# Fitting a minibinder to glutamyl-tRNA amidotransferase

The target is a glutamyl-tRNA amidotransferase, possibly just one domain of it, from unclassified Candidatus Saccharibacteria. Its binding site is largely helical and rich in charged side chains.

Target sequence: MDIEQRIDTDLKSAMLAGDKDKAETLRGLKSALHNAAIAQSAQETGLSDDQTQKILASEAKKRTEAAELYQKAGELDRADKELAEKAAIEVYLPAQMSDEELSRLIDKHISALNASAMADMGKVIGAVKAEAGAAADGATVARLVKEKLQ

The 72-residue starting binder: SKKSKKEKLLDAIDEIIRAAREQGDDEVFEEVIKLPEIVLKAFNQGRLPKDPRLFDRNPFVKKFFLKLRRNL

Predicted starting complex, target first:
Amino acid sequence: MDIEQRIDTDLKSAMLAGDKDKAETLRGLKSALHNAAIAQSAQETGLSDDQTQKILASEAKKRTEAAELYQKAGELDRADKELAEKAAIEVYLPAQMSDEELSRLIDKHISALNASAMADMGKVIGAVKAEAGAAADGATVARLVKEKLQ
Amino acid sequence: SKKSKKEKLLDAIDEIIRAAREQGDDEVFEEVIKLPEIVLKAFNQGRLPKDPRLFDRNPFVKKFFLKLRRNL
């Protein structure tokens, strides 16, 4: 069963179970995937699992960014809601790297690229994302790279 | 029974973040998520941005600012 079919099945299950929060998250994912299929001229062929995972990774990244906003504002309940939505999206992604694993990967690429300043941030992020793929949240990568190059 | 001004502001912020995600444009989203920090900081200092033209570069940002001003 491809990822889009899994999302459809899980949305129906969440609706039948009365899990309104999960259903709302999955409905939003379906909308994002529908819009992406139109943009990529893939309405009839459908998105590949690889294309679908890239879109879902972007959706997870947006939840991370919103959670970080709410954390900075001291709104921990709203941050937790965003992170719960992120977790629901991550079910469809590869196993996520821990912050420790990701930090080691970032250090590897900082060293390999001789990166030392904020101007190097984009190169480091790009190299890390190329290696980690959907196993690393892009917002988490960007935050950790920024912290290491400050 | 009524929501506080801060809660109304936070609800408006959540609504705009959700709308920006549905737009599907990552550059719009990145601009929109910066705005709530600026507005919350001003609210906590007792100052409210009053001129919507400060946010004219992006229709969602301008719409967000006008909605927030109505709630404050």

All structures and changes in binding here are computed, not measured. Each mutant carries edits to the binder and is compared with the working design, the best so far.

## Lys6Tyr, Asp11Gln and Asp26Val

How would Lys6Tyr, Asp11Gln and Asp26Val change the interaction? They are predicted to weaken it greatly. Binder Lys6 only grazes target Glu75, but Asp11 and Asp26 form salt bridges with target Arg78 and Lys62. Removing both charges may hurt, though the mutant has no reliable pose to check.

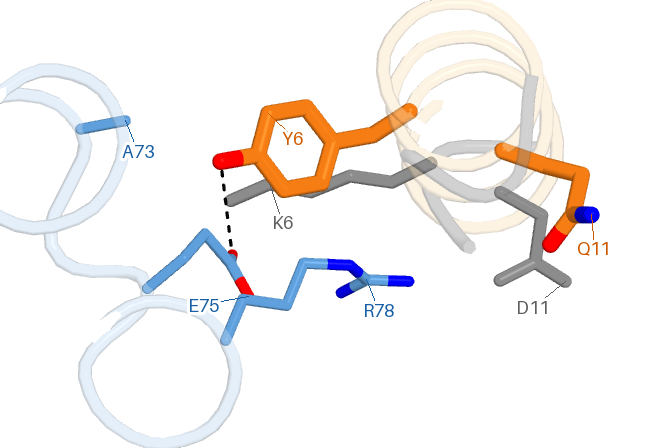
Lys6Tyr and Asp11Gln near target Ala73, Glu75 and Arg78, with old side chains gray, new ones orange and target residues blue. The close-ups each come from a single predicted structure, whose polar contacts are dashed; the text follows the consensus of the predictions, so the two can differ.

## Asp26Leu

Would Asp26Leu strengthen the grip? No, predicted binding stays roughly where it was. This second-helix position trades its salt bridge with target Lys62 for packing against the same lysine, whose hydrocarbon stem may offer compensation. The working design keeps aspartate.

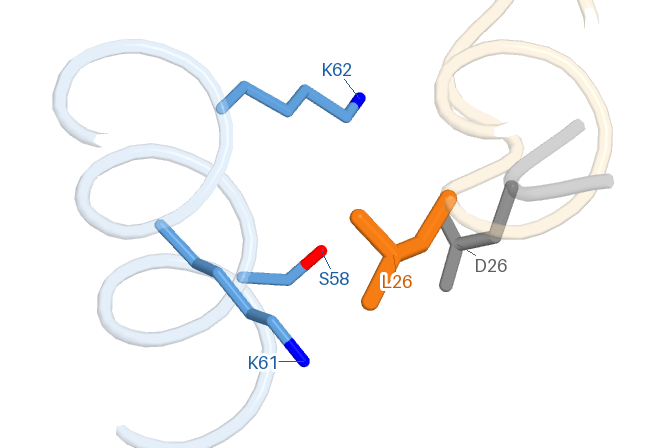
Asp26Leu beside target Ser58, Lys61 and Lys62.

## Glu7Arg, Arg21Glu and Glu37Ala

If Glu7Arg, Arg21Glu and Glu37Ala were the only differences, would binding remain the same? No, it is expected to fall sharply. Binder Arg21 pairs with target Glu82 and Glu85, which a glutamate would probably repel. Alanine also forfeits binder Glu37's bridge to target Lys72, and arginine at 7 could repel target Arg78. No dependable pose emerges.

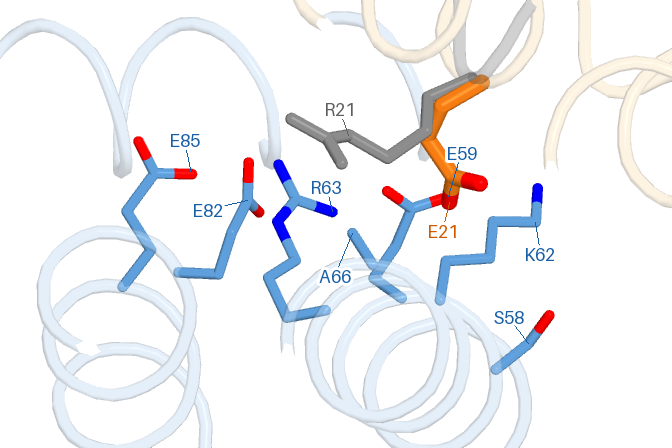
Arg21Glu, laid onto the earlier pose, near target Lys62, Arg63, Glu82 and Glu85.

## Ile13Leu, Asp14Asn and Glu22Ala

Is the mutant with Ile13Leu, Asp14Asn and Glu22Ala a tighter or a looser binder? Looser, by prediction. Binder Ile13 and Glu22 only brush the target, while Asp14 hydrogen-bonds to target Tyr70. Asparagine might disturb that bond, but the mutant's placement is too uncertain to tell.

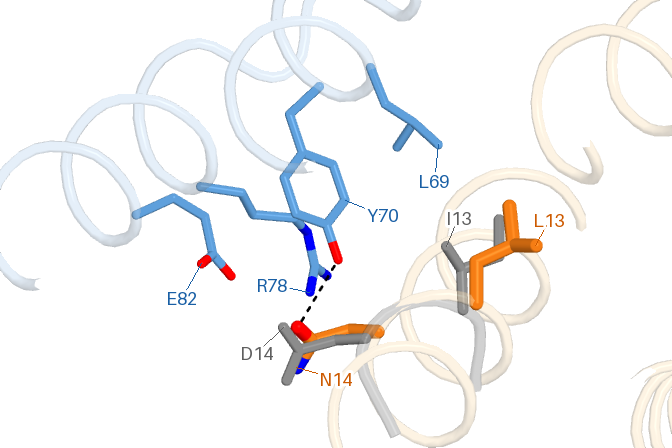
Asp14Asn and Ile13Leu near target Leu69, Tyr70, Arg78 and Glu82.

## Glu7Lys, Asp14Glu and Glu37Tyr

Do Glu7Lys, Asp14Glu and Glu37Tyr make the association less stable? Yes, its modelled stability drops. The longer binder Glu14 bridges to target Arg78 and Lys81 but gives up the bond to target Tyr70. Binder Tyr37 loses the bridge to target Lys72, and Lys7 remains peripheral. The new pairs apparently fail to cover the losses.

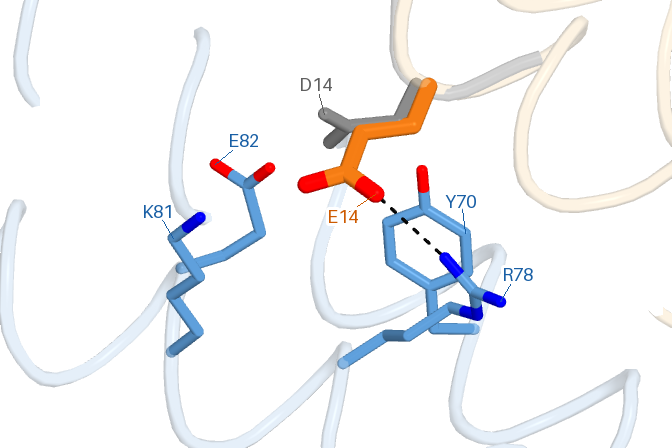
Asp14Glu among target Tyr70, Arg78, Lys81 and Glu82.

## Phe29Ile

Would the design bind better or worse after Phe29Ile? Far worse, the prediction says. Binder Phe29, in the second helix, rests against target Lys62, and the mutant cannot be placed with confidence. Isoleucine is hydrophobic too, so the ring's reach and flat shape probably matter.

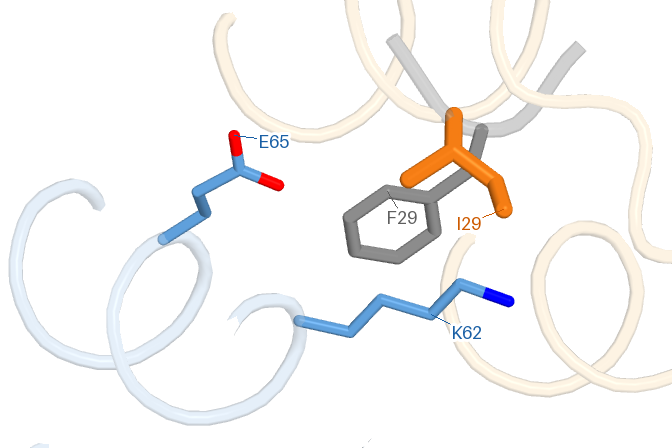
Phe29Ile, laid onto the earlier pose, beside target Lys62 and Glu65.

## Ser1Gly and Gln45Ser

How would Ser1Gly and Gln45Ser affect the interaction? They are expected to weaken it. Neither position touches the target consistently, before or after. Binder Glu30 loses its bridge to target Lys61, but the contacts do not reveal why.

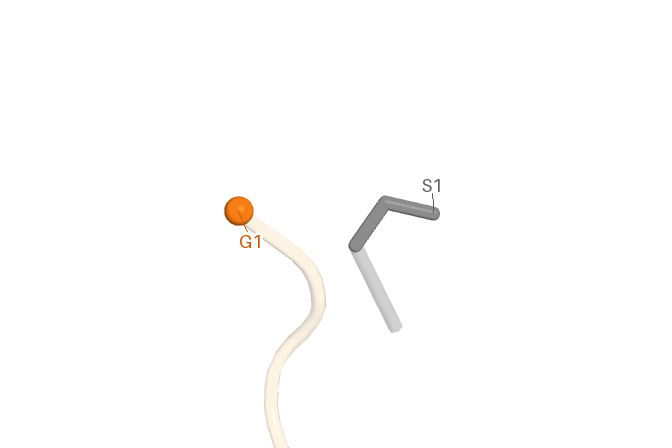
Ser1Gly, with no target residue close enough to draw.

## Glu7Gln and Leu40Tyr

Would Glu7Gln and Leu40Tyr strengthen the grip? No, the computed grip weakens. Both positions go from glancing to closer contact: binder Gln7 hydrogen-bonds to target Glu75 and Arg78, while Tyr40 lies against target Lys72 and Ala73 and bonds to the lysine's backbone. However, binder Arg21 loses its bridge to target Glu85, which may outweigh these gains.

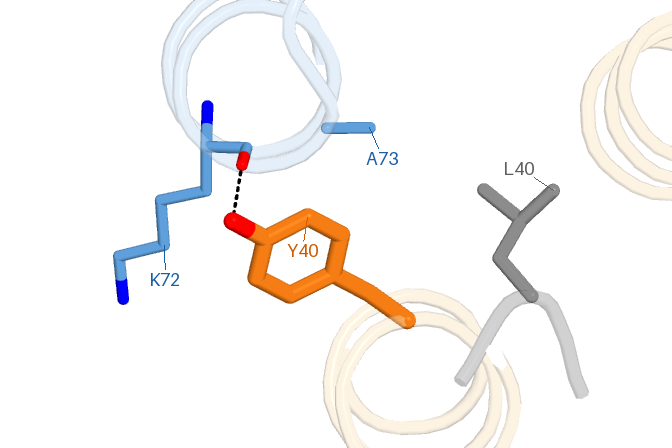
Leu40Tyr beside target Lys72 and Ala73.

## Leu10Phe and Val39Ala

With Leu10Phe and Val39Ala as the only differences, would binding remain the same? No, it is predicted to increase. In the first helix, binder Leu10 contacts target Glu75 and Arg78, and phenylalanine extends this to target Tyr70 and Ala73. The larger ring plausibly fills the space better, even as binder Glu30 loses its bridge. Position 39 makes no lasting contact, though its role is not tested separately. Both edits enter the working design.

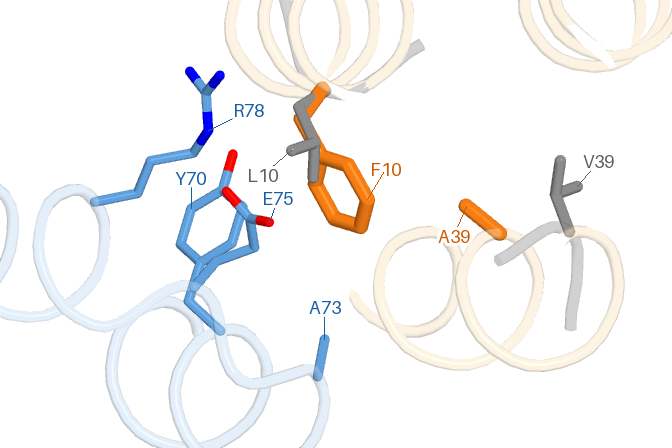
Leu10Phe and Val39Ala, shown with target Tyr70, Ala73, Glu75 and Arg78.

## Asp51Leu

Relative to the working design, is the Asp51Leu mutant tighter or looser? Tighter, as modelled. This loop position stays clear of the target, so the effect is probably indirect. Binder Ile13 and Asp14 gain contacts with target Tyr70, and Ile17 with target Ala66, while binder Glu7, Ile33 and Pro36 shed some. The edit is kept.

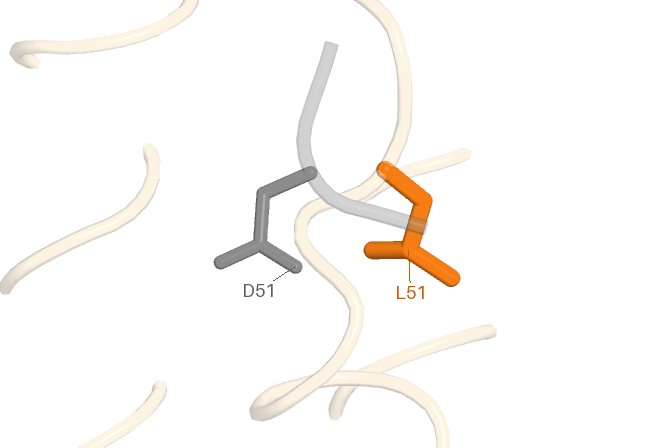
Asp51Leu, with the old binder laid onto the new pose and no target residue close enough to draw.

## Asp26Tyr, Ile33Thr and Leu40Arg

Do Asp26Tyr, Ile33Thr and Leu40Arg destabilize the association? Yes, its predicted stability falls steeply. Binder Asp26 now binds target Ser58 as well as Lys62, and tyrosine cannot supply its charge. Threonine shrinks binder Ile33, which leans on target Glu65, and position 40 adds positive charge near target Ala73. With no trustworthy pose, the cause remains open.

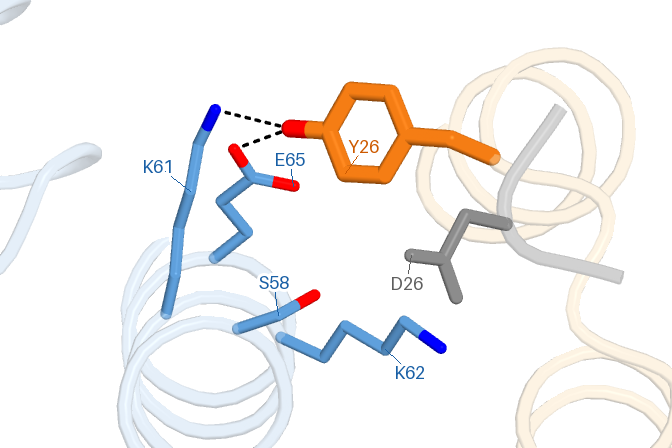
Asp26Tyr near target Ser58, Lys61, Lys62 and Glu65.

## Glu22Ser, Val28Gly and Pro49Asp

Is binding better or worse after Glu22Ser, Val28Gly and Pro49Asp? Worse, according to the prediction. None of the original residues holds the target. Binder Ser22 gains a backbone hydrogen bond with target Asn35, but the recent contacts with target Tyr70 and Ala66 disappear. Glycine in a helix and a loop without its proline may loosen the fold.

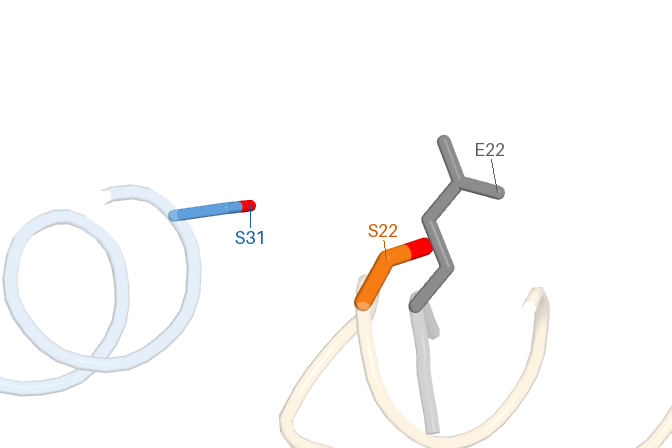
Glu22Ser near target Ser31.

## Asp26Leu in the Phe10, Ala39, Leu51 background

How would Asp26Leu change the interaction now? It is predicted to weaken it. Leucine lies against target Lys61 and Lys62, but sacrifices both the salt bridge and the hydrogen bond to target Ser58. That bond was absent when this edit proved neutral, which may explain the difference.

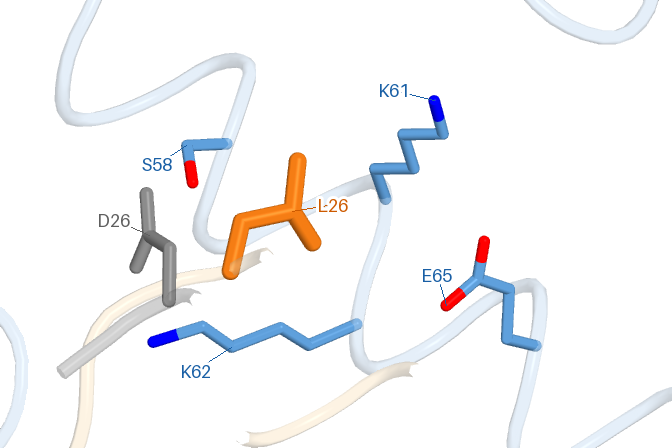
Asp26Leu beside target Ser58, Lys61, Lys62 and Glu65.

## Arg21Lys, Asp26Arg and Ile33Val

Would Arg21Lys, Asp26Arg and Ile33Val strengthen the grip? No, the modelled grip is much weaker. Binder Lys21 preserves the bridges to target Glu82 and Glu85. Binder Arg26, however, loses the pairing with target Lys62, the smaller Val33 leaves target Glu65, and Glu30 parts from target Lys61. Charge reversal beside those lysines is a plausible contributor.

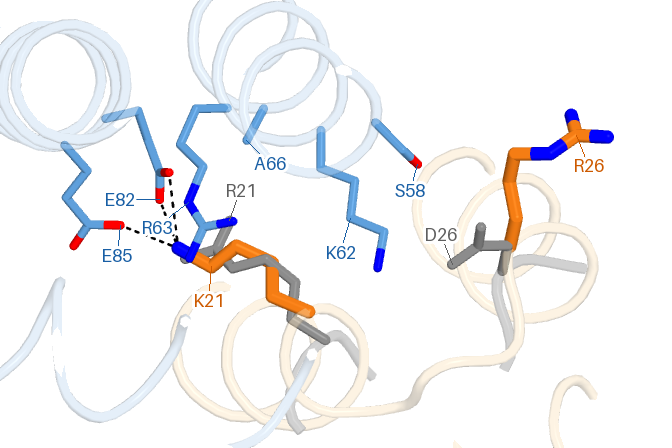
Arg21Lys and Asp26Arg near target Ser58, Lys62, Arg63, Glu82 and Glu85.

## Lys6Arg, Asp11Asn and Arg70Lys

If only Lys6Arg, Asp11Asn and Arg70Lys differed, would binding hold steady? No, it is expected to rise. Binder position 6, previously unengaged, now forms a salt bridge with target Glu75 and bonds to the backbone of target Ala73, as arginine's broad tip allows. Binder Asn11 trades a bridge to target Arg78 for a hydrogen bond, while binder Glu7 takes up the charge pairing. Binder position 70 stays outside the interface. The edits share the credit, and all are carried forward.

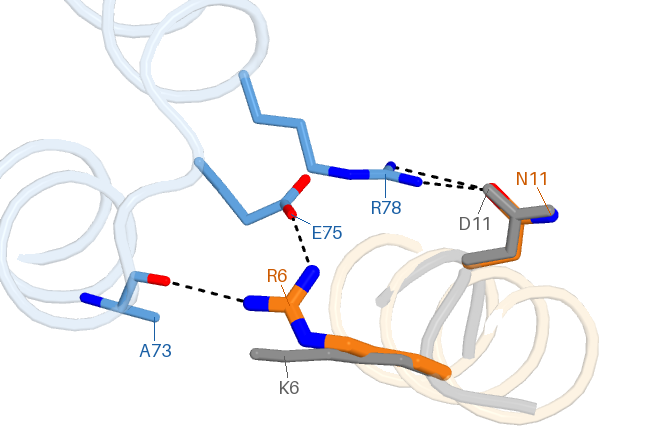
Lys6Arg and Asp11Asn near target Ala73, Glu75 and Arg78.

## Asp14Ser and Glu30Met

Is the mutant with Asp14Ser and Glu30Met tighter or looser? Much looser, by prediction. Serine removes a like charge near target Glu82, but methionine forfeits the bridge to target Lys61. The binder shifts, leaving Ser14 grazing target Asn35 and Met30 against target Arg27, and losing contacts with target Tyr70 and Arg78. The original acids may help set its position.

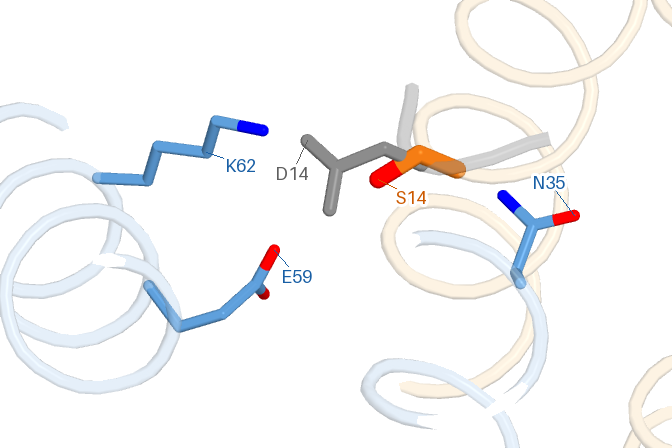
Asp14Ser, with the old binder laid onto the new pose, near target Asn35, Glu59 and Lys62.

## Glu7Ala and Phe10Lys

Do Glu7Ala and Phe10Lys make the association less stable? Yes, computed stability drops sharply, and no convincing pose remains. Alanine removes the bridge to target Arg78, while lysine replaces the ring nestled against target Tyr70 and Ala73 with a positive charge near that same arginine. Either could be costly.

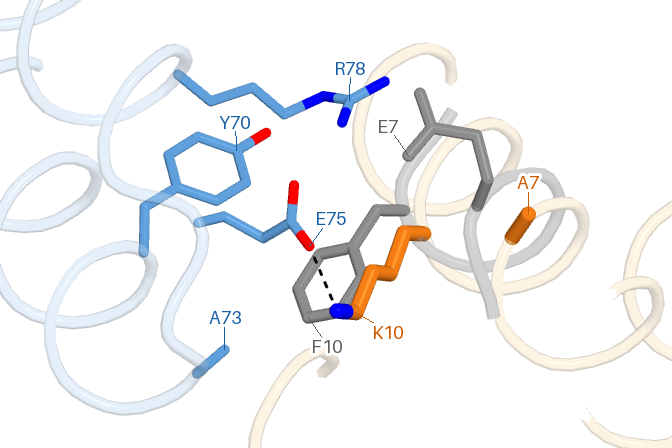
Phe10Lys and Glu7Ala near target Tyr70, Ala73, Glu75 and Arg78.

## What the target favors

The best design combines Lys6Arg, Leu10Phe, Asp11Asn, Val39Ala, Asp51Leu and Arg70Lys. It is predicted to bind far better than the start, with a confidently modelled interface.

Final sequence: SKKSKREKLFNAIDEIIRAAREQGDDEVFEEVIKLPEIALKAFNQGRLPKLPRLFDRNPFVKKFFLKLRKNL

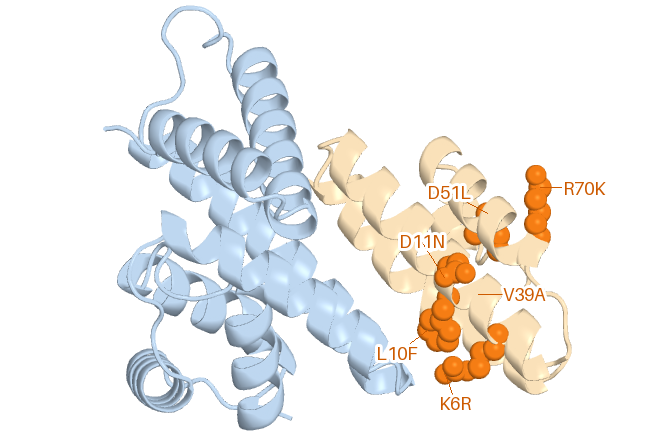
The final complex, with the target pale blue, the binder pale orange and side chains changed from the start as orange spheres.

In the binder's first helix, the predictions favor an aromatic ring at 10 and hydrophobic side chains at 13 and 17, covering target Ala66, Tyr70 and Ala73. Around them, Arg6 meets target Glu75, acidic Glu7 and polar Asn11 meet target Arg78, and positive residues at 18 and 21 meet target Glu82 and Glu85.

In the second helix, they favor acids at 26, 30 and 37, facing target Lys62, Lys61 and Lys72, with Phe29, Ile33 and Pro36 providing packing. Away from the interface, leucine is preferred to aspartate at 51.

The predictions argue most directly against trading Phe29 for isoleucine. Evidence from combined edits also discourages reversing the charge at 21 or 26, replacing Asp14, shrinking Ile33, putting lysine at 10, or gaining peripheral contacts at the expense of established ones.